Side-chain substitutions in a nanobody modelled against a HicB family protein

The starting design is a 118-residue nanobody that sits along a helix of its target, a HicB family protein from Prolixibacteraceae, and reaches a neighboring loop and strand. All structures and changes in binding described here are computed, and none is confirmed by measurement.

Target sequence: MRKILVIIEKGTDGLFSAYTPETKSTVLNGQGTTVEEAMNNMKESMQEVIELYQETEQEVPDELQEPIEFEYKYDIPSVFNHFDEINLTTFSRKIGINPSLLRQYKNGLAYASKKQAEKIKKGLHELGKQLSSTQL

Starting design: QVQLVEYGGGSVQAGGYLRLSCVASGSISNIHFMGWYRQAPGKERELVASIYGEDLRLYADSVKGRFTISRDNAKNTVYLQMNSLKPEDTAVYYCAARTFLNRKKQYWGQGTQVTVSS

Backbone model:
Amino acid sequence: MRKILVIIEKGTDGLFSAYTPETKSTVLNGQGTTVEEAMNNMKESMQEVIELYQETEQEVPDELQEPIEFEYKYDIPSVFNHFDEINLTTFSRKIGINPSLLRQYKNGLAYASKKQAEKIKKGLHELGKQLSSTQL
Amino acid sequence: QVQLVEYGGGSVQAGGYLRLSCVASGSISNIHFMGWYRQAPGKERELVASIYGEDLRLYADSVKGRFTISRDNAKNTVYLQMNSLKPEDTAVYYCAARTFLNRKKQYWGQGTQVTVSS
């Protein structure tokens, strides 16, 4: 299983970007109006690169051969765009961040300090832990 | 919509050189692939050289070391420098492009003839 790091960011143009900063053959890029669209767009770029190696009768680099596991790392706007089932008002109160400020972080109108980003990260991990341990 | 126009084709003696250019116009901000294909009489069209993304350049084995693809973003132009030309390089050369948002459609120029005489 090959693991490829994918960075997801919201750009100043309002589009979400997905890119692979650690691939040695080439950086794979994708864009979209949603995080899911950007992820899929990046995967299409990977397929196009593979086809170019094949068309030029060159061996596809090992890093692009299946199976591949993408590991996503999100900026704050992207994580809340992707996991939009999270209520920002309720979540912000639980982690001790002003709801209006968290909405500004999500919308790219303000940037979280390292301390605020750690609160958000910790809160997301705690929610995930609680959800995964829930019995119905 | 992308329009592509090739320039620089012509006739040259073996061992000579030519530089092709492909000028892109229209909705060009999303172009992520540009390439040169060629088609000799009786053969299938083949990819000769390509630029994918910012810096991935791939060449057919038959032209490695002789042809160089490059791009000038300020002019929306892709070049193919063809050195040490051989009679086997005789073909119609086509510029092609794809965009991020409509990957199913590859845009083509009308082609330019390259003839290499011995």

Numbering is sequential along each chain and follows no antibody scheme. The binder's Phe33 in CDR1 and Tyr52, Leu56 and Leu58 in CDR2 cover a hydrophobic patch formed by target Val49, Leu52 and Tyr53. Binder His32 and Tyr52 hydrogen-bond to target Glu48. In CDR3, Phe100 rests on target Asn29, while Arg103 forms salt bridges with target Glu44 and Glu48. Each step modifies the template, meaning the best design so far.

The first step changes Phe33 to Leu, and the prediction suggests essentially unchanged binding. Both side chains lie against target Leu52, so this contact apparently needs no aromatic ring. Elsewhere, binder Asp55 gains a hydrogen bond to target Thr26, while binder Tyr52 loses some contact with the helix. The template keeps Phe33.

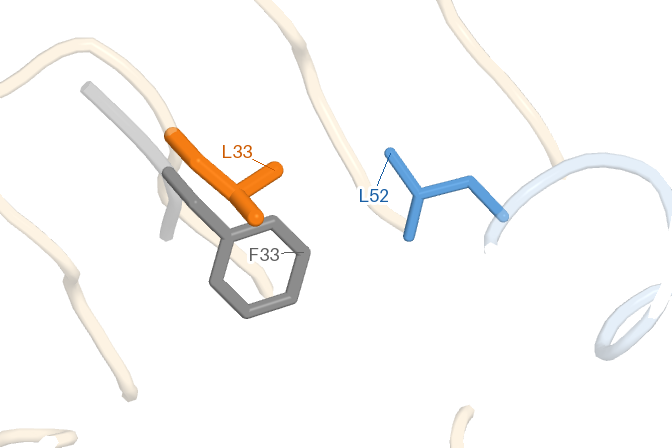
Phe33 to Leu beside target Leu52, with the old side chain in gray, the new one in orange and the target in blue. These views use one predicted model apiece and draw its polar contacts as dashes; the text goes by what most predictions agree on, which may be fewer bonds.

Changing Leu58 to Glu is predicted to make the binder far inferior to the template. Leucine lies against target Leu52 and Tyr53, whereas the variant cannot be placed reliably. The likely cause is the cost of burying a charge against hydrophobic side chains.

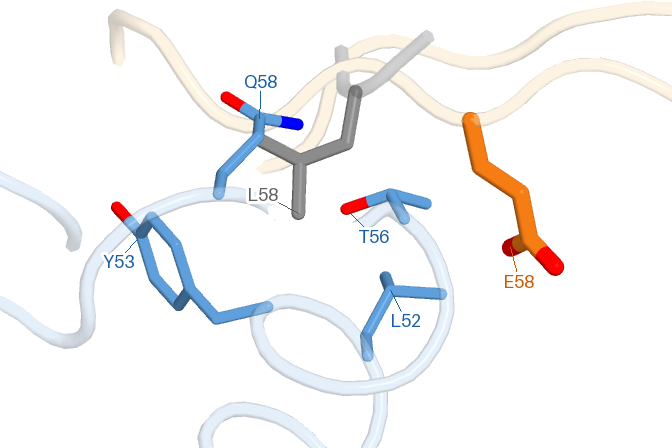
Leu58 to Glu, with target Leu52, Tyr53, Thr56 and Gln58.

Introducing Leu58 to Phe leaves the computed affinity about the same. The ring meets the same target residues, Leu52 and Tyr53, suggesting that the site accepts a larger hydrophobic group without rewarding it. Leu58 stays.

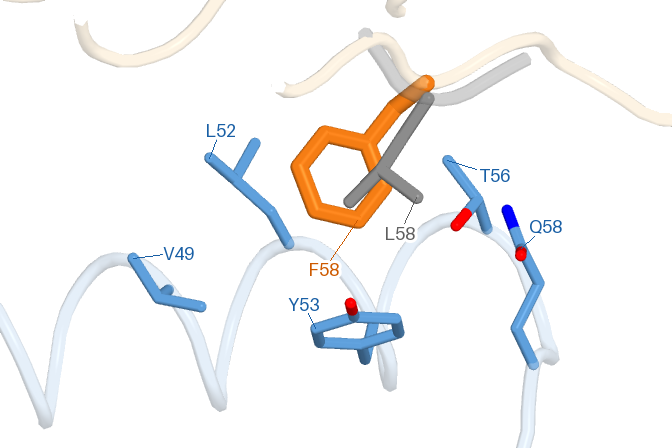
Leu58 to Phe, with target Val49, Leu52 and Tyr53.

Modelling Met34 to Leu together with Arg98 to Lys suggests little change in binding. Neither residue at position 34 keeps contact with the target. Arg98 only grazes target Glu48, while lysine retains the positive charge and forms a salt bridge with it. The pair brings no net benefit and is not carried forward.

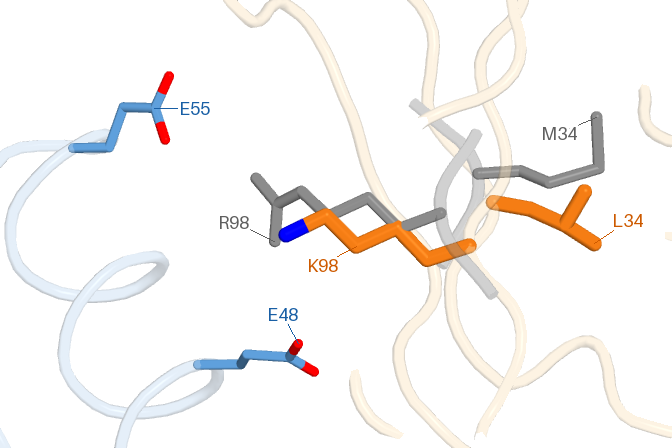
Arg98 to Lys and Met34 to Leu, with target Glu48 and Glu55.

Combining Leu56 to Met with Arg103 to Tyr is expected to give a much weaker binder. In the template, Leu56 touches target Thr26, Val49 and Tyr53, and Arg103 supplements its salt bridges with hydrogen bonds to target Asn41 and Ser45. The variant has no dependable pose. Losing the arginine network is a plausible cause, but the two substitutions cannot be separated.

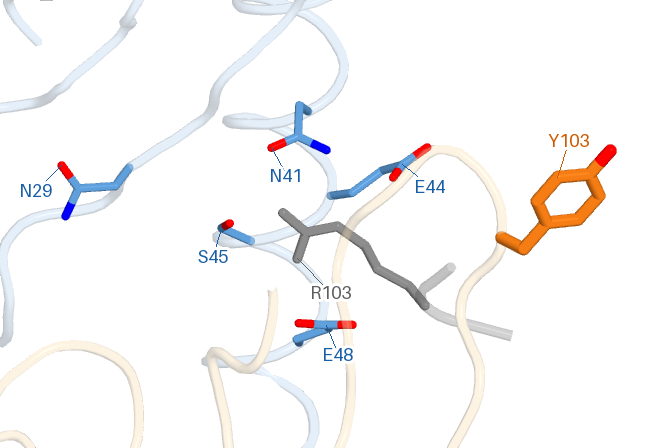
Arg103 to Tyr on the template's pose, with target Asn41, Glu44 and Glu48.

Introducing Arg98 to Asn lowers the predicted affinity. The marginal contact with target Glu48 disappears, and asparagine finds no lasting partner. So small a contact explains little, although a positive charge near the acidic helix may help even at a distance.

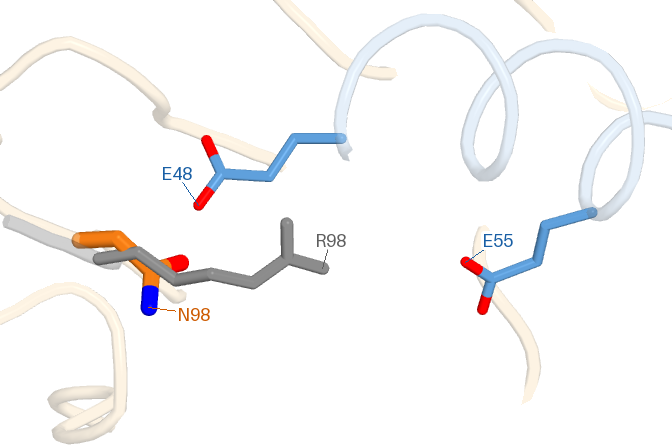
Arg98 to Asn, with target Glu48 and Glu55.

The next step pairs Leu58 to Tyr with Phe100 to His, and the calculation suggests far poorer binding. The original residues rest on target Leu52 and Tyr53 and on target Asn29, respectively, and no reliable arrangement emerges for the variant. Both replacements add polar groups at packing sites, and either or both could be responsible.

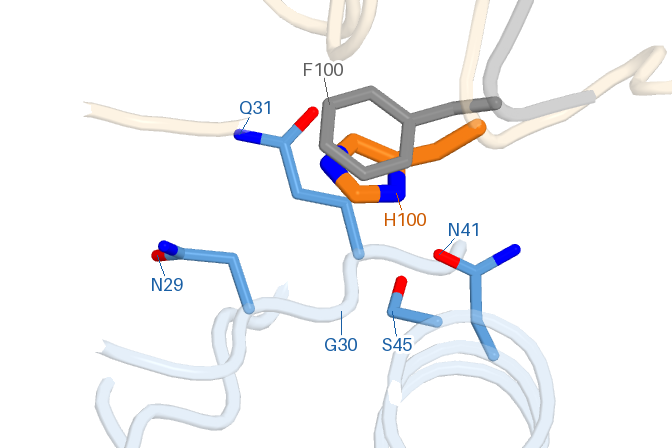
Phe100 to His, with target Asn29, Gln31 and Asn41.

Changing Arg98 to Tyr makes the modelled binder far inferior to the template. A flexible cation near target Glu48 becomes a bulky neutral ring, and the binder's position becomes uncertain. Poor fit may compound the loss of charge.

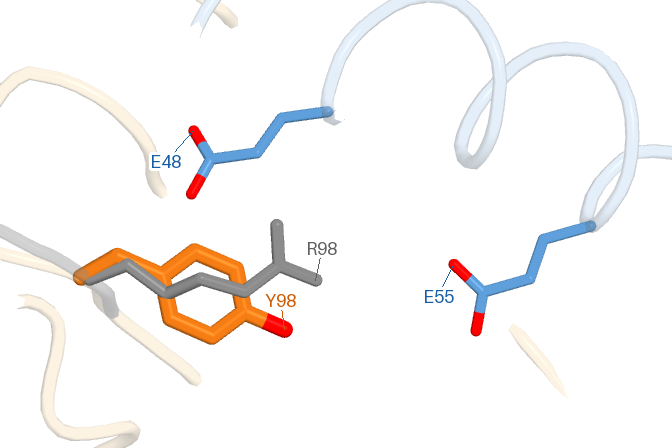
Arg98 to Tyr on the template's pose, with target Glu48 and Glu55.

Introducing Leu58 to Arg with Arg103 to Asn sharply decreases the computed affinity. With no trustworthy pose, any explanation rests on the old contacts. One substitution brings charge to target Leu52 and Tyr53, and the other removes the partner of target Glu44 and Glu48. Their separate costs are unknown.

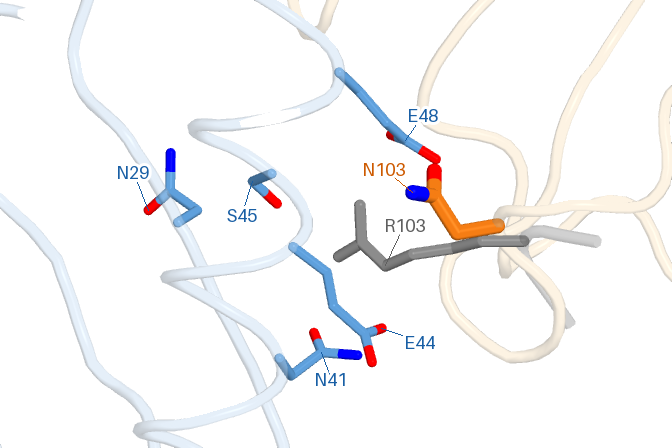
Arg103 to Asn on the template's pose, with target Asn41, Glu44 and Glu48.

Modelling Arg98 to His suggests much poorer binding. The variant settles into no clear position. Histidine is shorter than arginine and mostly uncharged at neutral pH, so it probably cannot supply the same attraction to target Glu48.

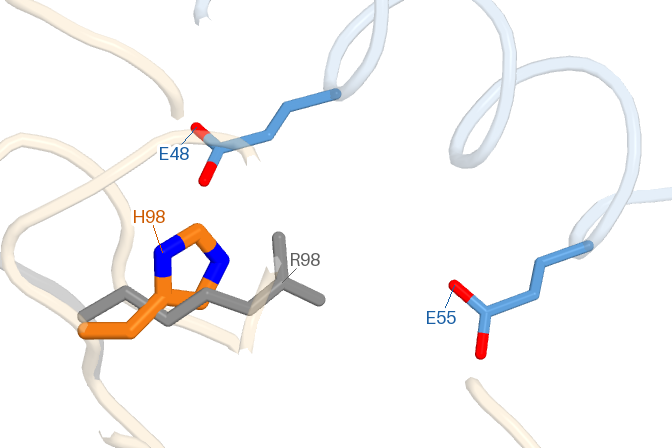
Arg98 to His on the template's pose, with target Glu48 and Glu55.

Changing Arg98 to Pro is predicted to leave the binder far weaker than the template. Proline removes the charge near target Glu48 and restricts the backbone, which could distort the base of CDR3. The modelled complex is too uncertain to show whether it does.

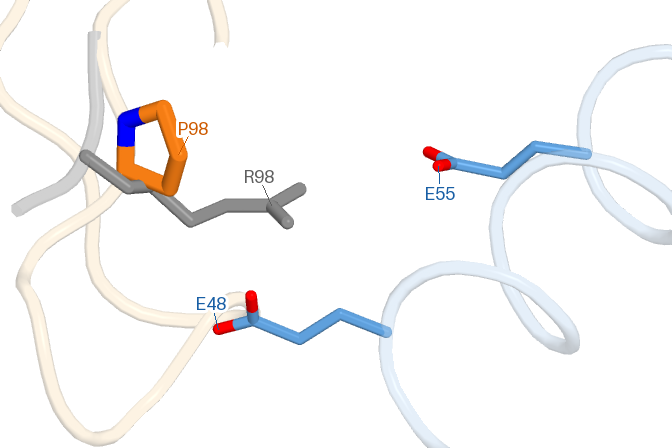
Arg98 to Pro on the template's pose, with target Glu48 and Glu55.

Introducing Arg103 to Glu greatly reduces the expected affinity. A negative side chain replaces the positive one that bridges target Glu44 and Glu48, presumably turning attraction into repulsion. No convincing pose results, and the starting design remains the template.

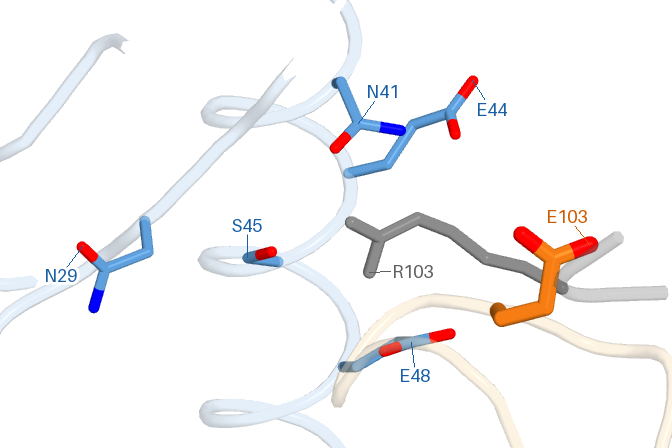
Arg103 to Glu on the template's pose, with target Asn41, Glu44 and Glu48.

Modelling Glu54 to Asp together with Phe100 to Ile suggests better binding. Position 54 has no persistent target contact in either form. Ile100 keeps the hydrogen bond from its backbone to target Asn41 but leans on target Gln31 instead of Asn29. New hydrogen bonds join binder Asp55 to target Thr26 and binder Arg103 to the backbone of target Asn29. Arg103 also gives up its salt bridge to target Glu44, and binder Tyr52 and Leu56 lose some packing on the helix. The loops may settle more favorably against the target's strand and loop, though neither substitution can be credited alone. Both enter the template.

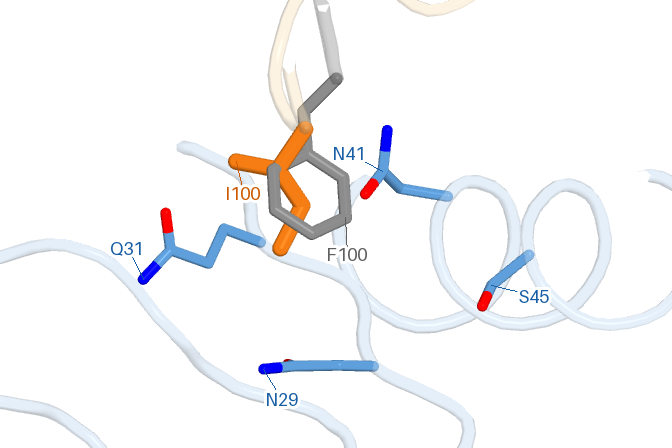
Phe100 to Ile, with target Asn29, Gln31, Asn41 and Ser45.

Changing Arg103 to Phe is expected to make the binder far inferior to this template. Arginine here hydrogen-bonds to target Asn29 and Asn41 and pairs with target Glu48. A phenyl ring can do neither, and the variant lacks a well-defined pose, so bulk alone seems insufficient.

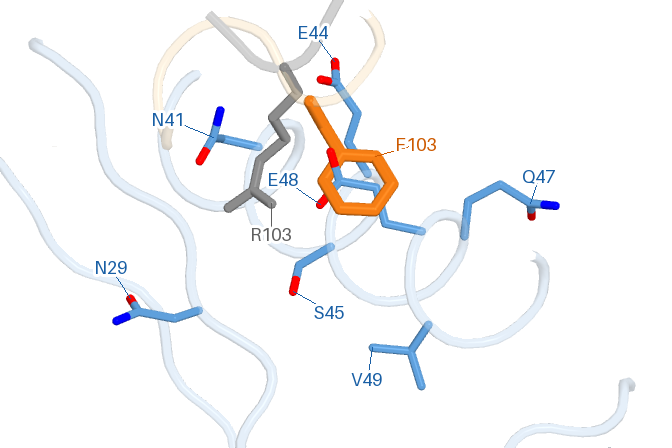
Arg103 to Phe on the template's pose, with target Asn29, Asn41, Glu44 and Glu48.

Introducing Phe33 to Val decreases the predicted affinity. Phenylalanine sits against target Leu52, whereas valine only brushes it and target Glu48. Binder Tyr52 gains packing with target Thr26, and binder Arg103 loses packing with target Asn41. Since leucine is tolerated here in the starting design, valine is probably too short. Phe33 is retained.

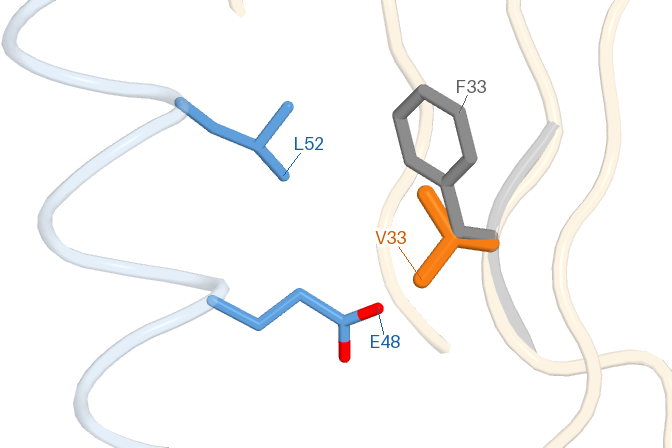
Phe33 to Val, with target Glu48 and Leu52.

Modelling Gly53 to Asn suggests better binding. Glycine makes no sustained target contact, while asparagine hydrogen-bonds to the backbone of target Val27 and to target Asn29. Binder Asp55 also gains packing against target Thr26. The amide, which can both donate and accept hydrogen bonds, appears well matched to this polar edge, and the substitution is kept.

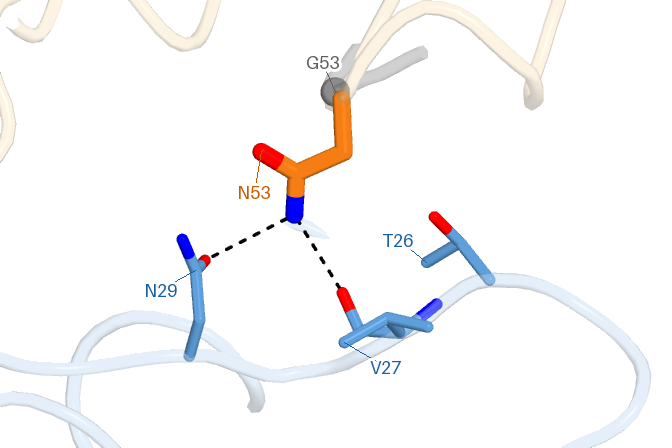
Gly53 to Asn, with target Thr26, Val27 and Asn29.

The best design overall carries Gly53 to Asn, Glu54 to Asp and Phe100 to Ile. It is predicted to bind far better than the starting design, with a confidently modelled interface.

Final design: QVQLVEYGGGSVQAGGYLRLSCVASGSISNIHFMGWYRQAPGKERELVASIYNDDLRLYADSVKGRFTISRDNAKNTVYLQMNSLKPEDTAVYYCAARTILNRKKQYWGQGTQVTVSS

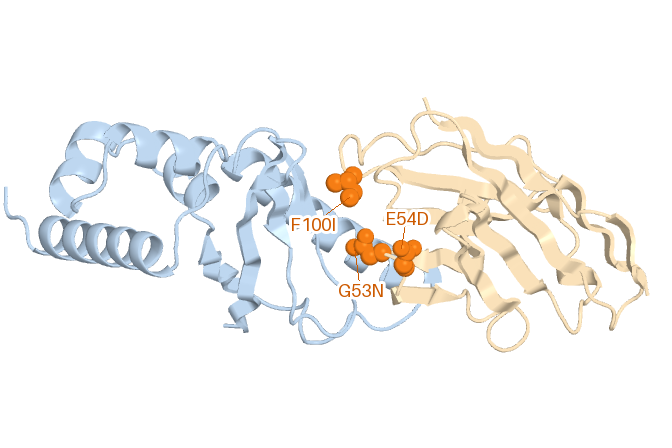
The final complex, with the target in pale blue, the binder in pale orange and side chains that differ from the start as orange spheres.

Against this target, the predictions favor positive charge facing the acidic helix. Binder position 103 is best left as arginine, which combines charge with several hydrogen bonds. Position 98 suits a long cation, arginine or lysine, and in the final design Arg98 forms a salt bridge with target Glu48. Over target Leu52 and Tyr53, the models favor leucine or phenylalanine at binder positions 33 and 58, alongside binder Tyr52 and Leu56, whose individual contributions are untested. Toward the target's loop and strand, they favor a hydrogen-bonding Asn53 in the binder, with Asp54 and Ile100 as a pair. They disfavor neutral residues at 98, acidic or aromatic residues at 103, a buried charge at 58, and a side chain at 33 too short to rest firmly on target Leu52.